Our target is ferredoxin.

Target sequence: MAYVITSPCIDVKDGACVDVCPVDCIYEGGRMFYIQPDECIDCGICESICPVAAIYPDDDLPAEEAPFLAANRAYFGAEVTGLGRPGGASGEKHRRDADHPLIAAAPANPDTKAS

Starting nanobody: QVQLQESGGGLVQPGGSLRLSCAASGFTDGIYWMSWVRQAPGEGREWVSSILVGSSTTYYDDSVKGRFTIARDNVKNTLYLLMDSLKSDDTAVYYCTTLVLGGGSVHRRYVWGQGTQVTVSS

The predicted pose of the binder on its target:
Amino acid sequence: MAYVITSPCIDVKDGACVDVCPVDCIYEGGRMFYIQPDECIDCGICESICPVAAIYPDDDLPAEEAPFLAANRAYFGAEVTGLGRPGGASGEKHRRDADHPLIAAAPANPDTKAS
Amino acid sequence: QVQLQESGGGLVQPGGSLRLSCAASGFTDGIYWMSWVRQAPGEGREWVSSILVGSSTTYYDDSVKGRFTIARDNVKNTLYLLMDSLKSDDTAVYYCTTLVLGGGSVHRRYVWGQGTQVTVSS
């Protein structure tokens, strides 16, 4: 069981969740944060602190956000970053300027963003 | 903004087939992935399938994999769900949804259709 970061995080990346995660399993990508599902201990603190309500448990994920379950896991695989299970984000050490294709395909806001 | 309208639902026998359509209209340039979500009476919403518009990569819930096919007609801006081998458990209102940006806001929002009823009678 793990928590999942979903679409409201794209291009927001508030970061409060990173500060409160007791196992440091929330990693910074280009446009979104990603939770390593094998490191997550299912504590739920990240969900309660997220100001845009982007974080859900994997068994209570809103149906429209279901594809993000696979996206959070795949981010750590060879197809995206190859990070695997680093054992903690360690600040900027494991930051990557990369995103899973689901997130990378999201258009930038046409009025306000360059992404 | 974007509007979505589903159609194609109906009453069908177990083992039967249906094709659902979701017509997208309005300002559709920002649509990059679309989904089907269903809701049976007294149940929560359940994700069914999604498609990335650009790459045409498709995703399916395990319960429908091999039986349902999602496809999109880029010319018509219409999303389809071809449902084969229908079971009583597939009875639900089927919604299409897409993620869009709000004007002037960085928050992404889902746009939903009104839904179309699929009933598989045993």

Every structure and every effect on binding here is computed, not measured.

## Y59R+G104L

We begin with two mutations, numbering residues sequentially along each chain. Binder Y59, in CDR2, grazes target H100, and binder G104, in CDR3, grazes target D111. What Y59R+G104L does, basically, is sharply reduce predicted binding. The mutant has no reliable pose, and we cannot tell which mutation is responsible. The starting design remains our best so far, the incumbent.

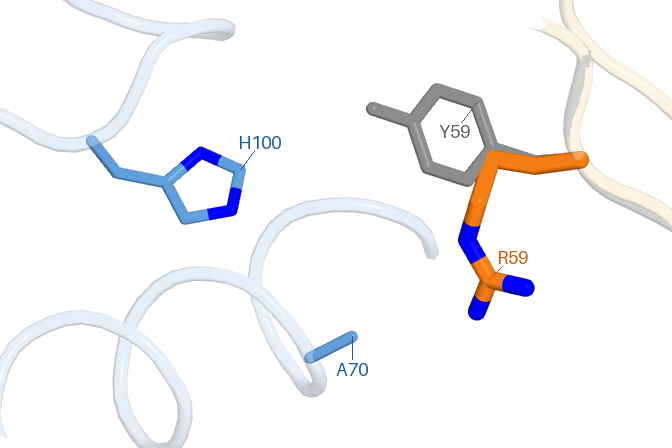
Y59R overlaid on the earlier pose, with the old side chain gray, the new one orange, and target A70 and H100 blue. Dashes in these pictures mark polar contacts in a single prediction; the text counts only contacts that most of the models share.

## L99E+Y110L

In CDR3, L99 brushes target S7, while Y110 packs against target E64 and E65, hydrogen-bonding to both. For the L99E+Y110L mutant, the predicted strength of binding shrinks dramatically. No dependable pose emerges. Leucine cannot make tyrosine's side-chain hydrogen bonds, and a new glutamate may be repelled by this acidic patch, so either mutation could contribute.

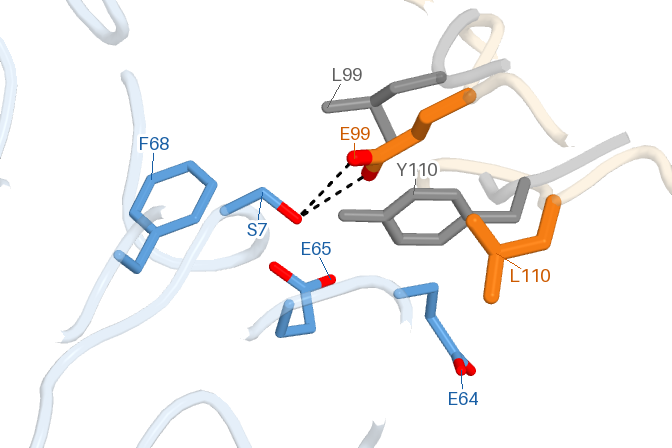
L99E+Y110L with target S7, E64, E65 and F68.

## S105R

S105, also in CDR3, has only a glancing contact with target N109. The binder bearing S105R is predicted to outperform the incumbent, so we carry it forward. The arginine finds no steady partner, and the contacts do not explain the gain. A general attraction to this acidic target is one possibility.

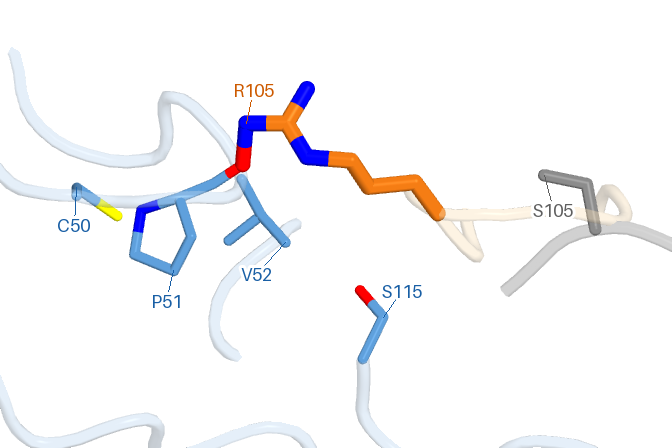
S105R, with the old binder overlaid on the new pose, and target C50, P51, V52 and S115.

## Y59N

Back in CDR2, Y59 lightly touches target H100 and P101. Once Y59N is made, the modelled interaction with the target is undermined. Asparagine makes no lasting contact, and although binder R108 gains a hydrogen bond to the backbone of target I10, that does not compensate. The ring may matter more than its light contacts suggest, and we keep it.

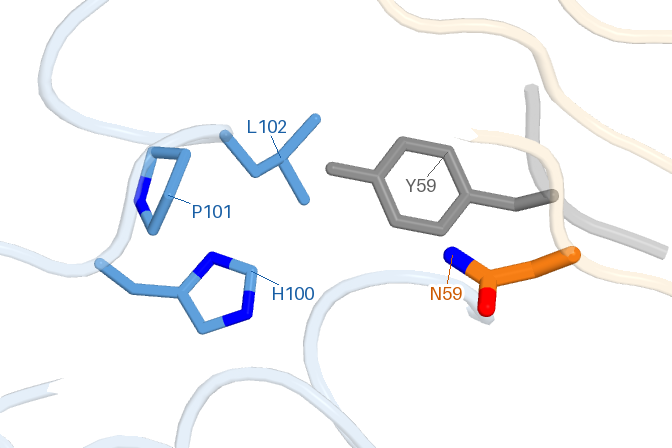
Y59N with target H100, P101 and L102.

## V106R

V106, in CDR3, currently has no stable contact with ferredoxin. If you make V106R in this binder, predicted binding stays about where it was. Arginine only skims target V52, probably too little to matter, and the incumbent keeps its valine.

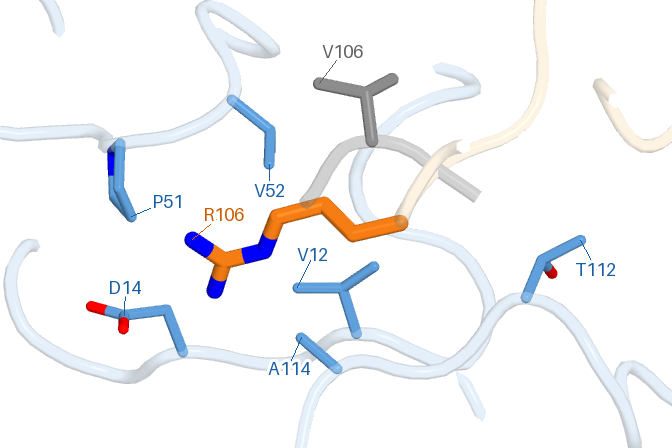
V106R, with the old binder overlaid on the new pose, and target residues including D14, P51 and V52.

## R108G

CDR3's R108 packs against target I10, forms a salt bridge with target D11 and hydrogen-bonds to the backbone of target P107. It also lies near the like charge of target R31. So, R108G versus the incumbent: the mutant is predicted to bind far more weakly. It cannot be placed with confidence. Glycine removes the whole side chain, whose favorable contacts apparently outweigh any repulsion.

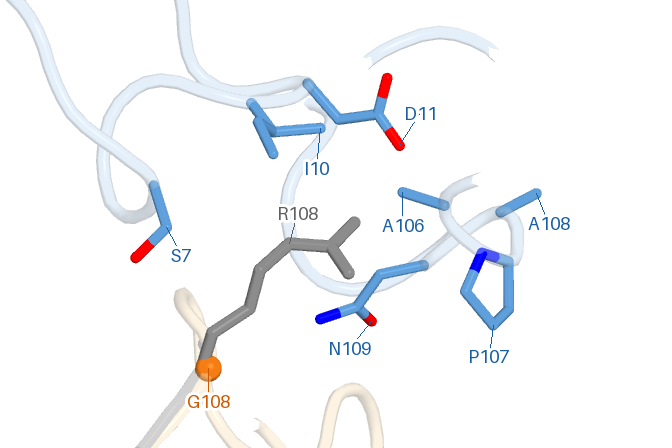
R108G with target residues including I10, D11 and P107.

## W33L

Over in CDR1, W33 rests against target P67, F68 and L102. What W33L does is boost predicted binding, giving us a new incumbent. Of those partners leucine keeps only L102, while binder L99 now packs against target S7. Perhaps a smaller hydrophobic side chain lets the neighboring surfaces settle together.

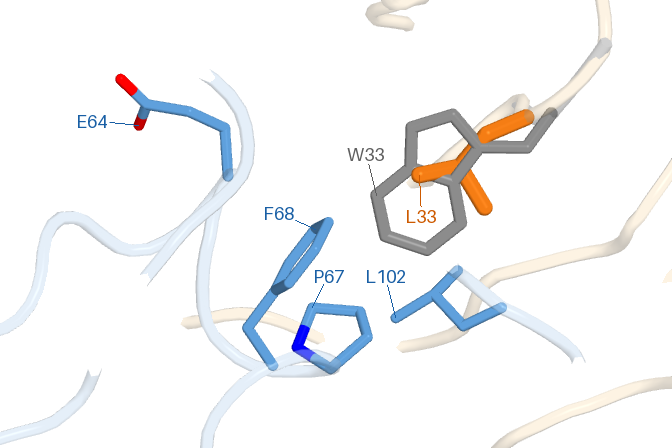
W33L with target E64, P67, F68 and L102.

## S50V+L99Q

S50, in CDR2, just reaches target P67, and L99, in CDR3, lies against target S7. For the S50V+L99Q mutant, the computed strength of binding grows, and both mutations carry forward.

The valine packs against the proline, a natural nonpolar pairing, and the glutamine hydrogen-bonds to the serine. Binder Y59, V106 and H107 gain packing against target H100, P8 and P110, respectively, while binder L33 loosens from target L102. Both mutations seem to match their partners better, but this mutant cannot divide the credit.

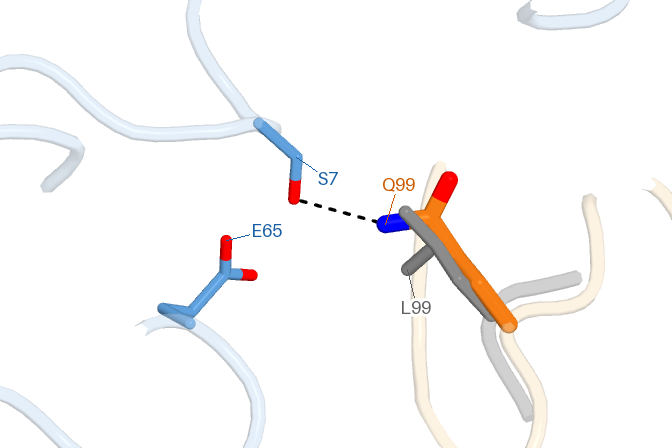
L99Q with target S7 and E65.

## H107P

H107, in CDR3, sits against target N109 and P110. The binder bearing H107P underperforms the incumbent in the prediction. Proline holds no steady contact, and binder V106 loses its packing against target P8. Besides removing the histidine ring, proline restricts the backbone, which may disturb this stretch of the loop.

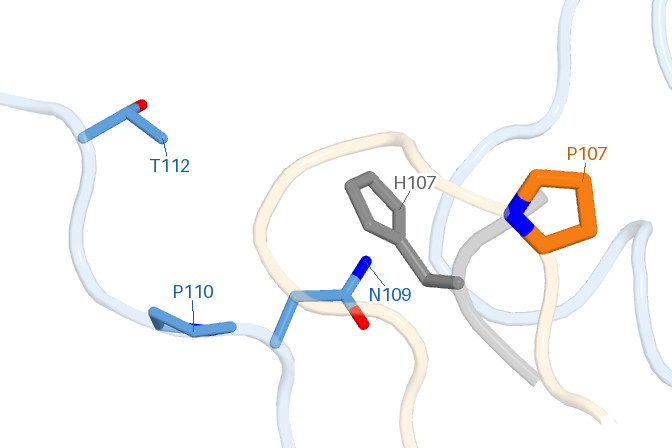
H107P with target N109, P110 and T112.

## Y110R

Binder Y110 packs against target E64 and E65, hydrogen-bonding to the backbone of the first and also to the second. Once Y110R is made, the predicted interaction is severely undermined, with no trustworthy pose left. Arginine beside two glutamates sounds attractive, but the site seems to need tyrosine's shape and hydrogen bonding more than an opposite charge. That also fits the earlier mutant containing Y110L.

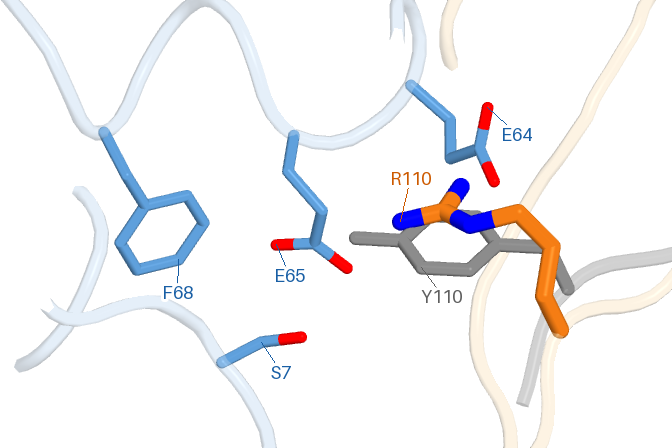
Y110R with target S7, E64, E65 and F68.

## Q99L

Binder Q99 hydrogen-bonds to target S7. If you make Q99L, restoring leucine while keeping binder V50, predicted binding goes down. Leucine merely brushes the serine, and binder H107 and R108 lose packing against target P110 and S7, respectively. This isolates a benefit of glutamine, whose hydrogen bond may help position CDR3. The valine's own contribution remains unknown.

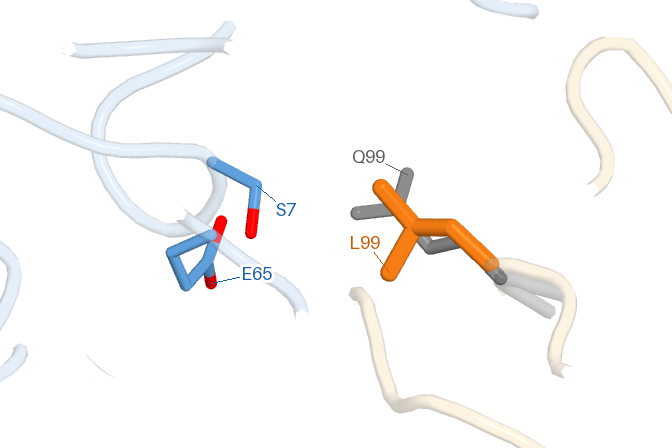
Q99L with target S7 and E65.

## V106R in a new setting

In the current incumbent, V106 packs against target P8 and V52. So, V106R versus the incumbent: they are expected to bind about equally. On the target, arginine packs against P8 and A53 and hydrogen-bonds to Y56 and the backbones of V52 and A53. Binder L101 gains packing against target N109, but binder R108 loses its hydrogen bond there, and binder H107 no longer packs against target P110. The gains and losses plausibly cancel, and valine stays.

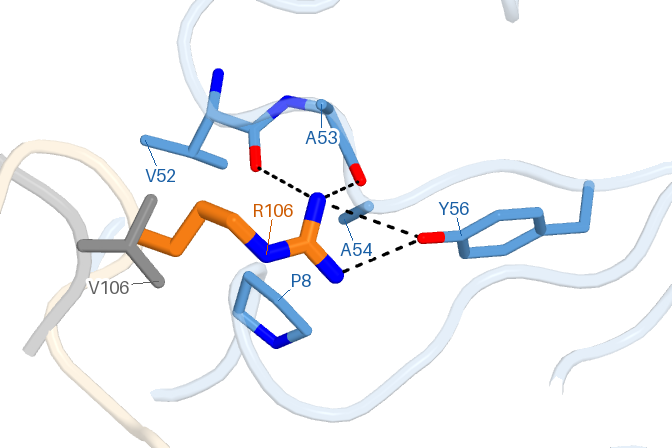
V106R with target P8, V52, A53, A54 and Y56.

## L52G

The binder's L52, in CDR2, nestles against target P101 and L102. What L52G does, basically, is cut predicted binding drastically. No convincing pose remains. With no side chain, glycine presumably leaves this hydrophobic patch of helix uncovered.

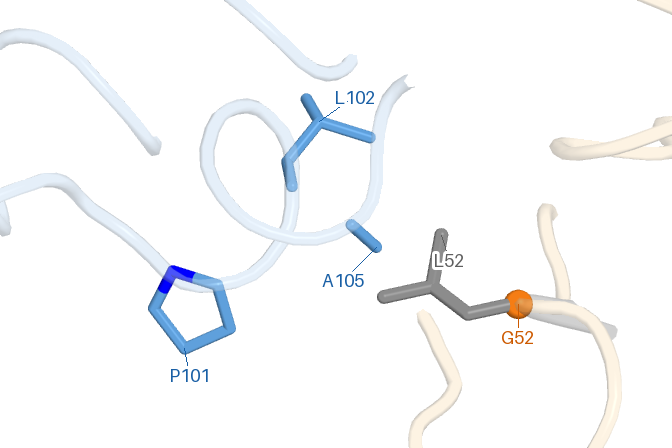
L52G overlaid on the earlier pose, with target P101, L102 and A105.

## L52F

Now the same leucine, against target P101 and L102, becomes phenylalanine. For the L52F mutant, the modelled strength of binding shrinks greatly. The ring packs only against target L102, and binder Y59 loses its packing against target H100. Taken with glycine, this suggests that the site needs leucine's size and shape, and that being hydrophobic is not enough.

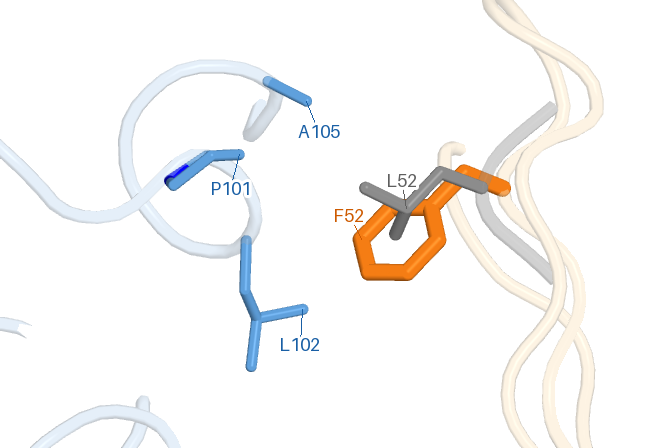
L52F with target P101, L102 and A105.

## Y59N in a new setting

Binder Y59 packs against target H100 in this incumbent. The binder bearing Y59N is predicted to underperform it. Asparagine only grazes target A70 and is probably too short to replace the ring against the histidine. We have now seen the same preference in two backgrounds.

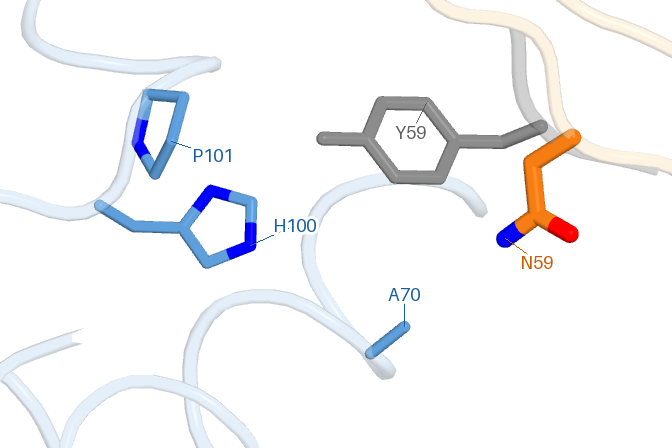
Y59N with target A70, H100 and P101.

## Y59K

Here lysine replaces that tyrosine beside target H100. Once Y59K is made, the computed interaction is badly undermined, and the pose becomes uncertain. A flexible, charged chain seems a poor substitute for an aromatic face, which is also consistent with the mutant containing Y59R.

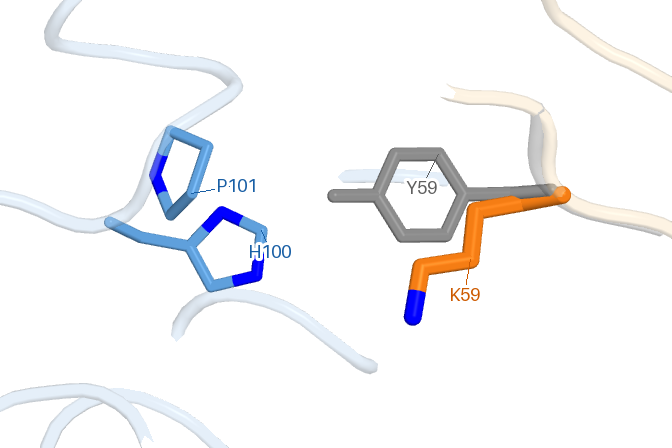
Y59K overlaid on the earlier pose, with target H100 and P101.

## L33F+Q99L

Binder L33 is in faint contact with target L102, and binder Q99 hydrogen-bonds to target S7. If you make L33F+Q99L, predicted binding goes down steeply. Phenylalanine packs against target L102, but leucine only skims the serine. Binder V106, H107 and R108 lose packing against target P8, P110 and S7, respectively. Q99L alone costs less, so renewed aromatic bulk at binder position 33 may add to the damage, though L33F is not tested alone.

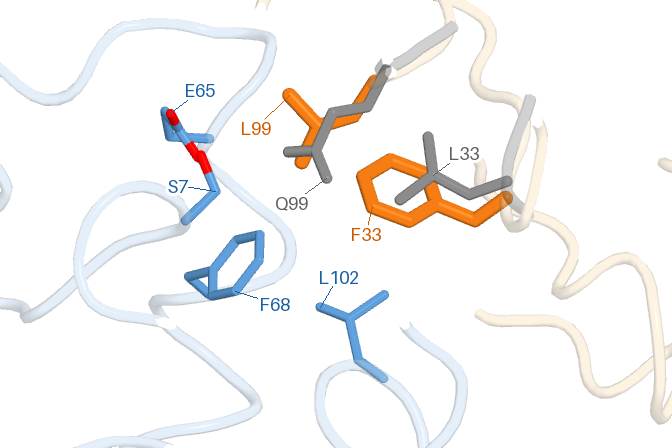
L33F+Q99L with target S7, E65, F68 and L102.

## What this target wants

The best design overall is W33L+S50V+L99Q+S105R. It is predicted to bind far better than the start, with a confidently modelled interface.

Final sequence: QVQLQESGGGLVQPGGSLRLSCAASGFTDGIYLMSWVRQAPGEGREWVSVILVGSSTTYYDDSVKGRFTIARDNVKNTLYLLMDSLKSDDTAVYYCTTQVLGGGRVHRRYVWGQGTQVTVSS

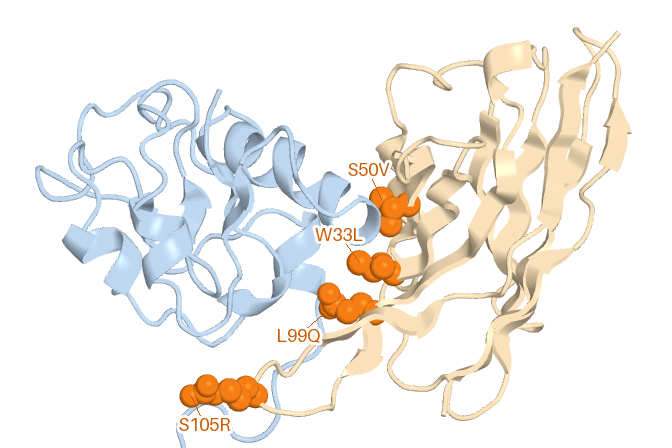
The whole final complex, with the target pale blue, the binder pale orange and the side chains that differ from the start as orange spheres.

The predictions favor three anchors on the binder: arginine at 108 for target I10, D11 and the P107 backbone, tyrosine at 110 for target E64 and E65, and leucine at 52 for target P101 and L102. Around these, they favor tyrosine at 59 against target H100, glutamine at 99 hydrogen-bonding to target S7, and histidine at 107 against target N109 and P110.

They also prefer leucine to tryptophan at binder position 33, and arginine to serine at 105, despite its lack of a steady partner. Binder V50 adds nonpolar packing against target P67, while position 106 accepts valine or arginine. Binder Y32 and L101 and framework V37, W47 and W112 complete the interface, but no mutant tests them.

What the predictions discourage is stripping the side chain from binder position 108, putting glycine or phenylalanine at 52 or proline at 107, and trading the tyrosine at 59 or 110 for a positive charge, even though the target is acidic.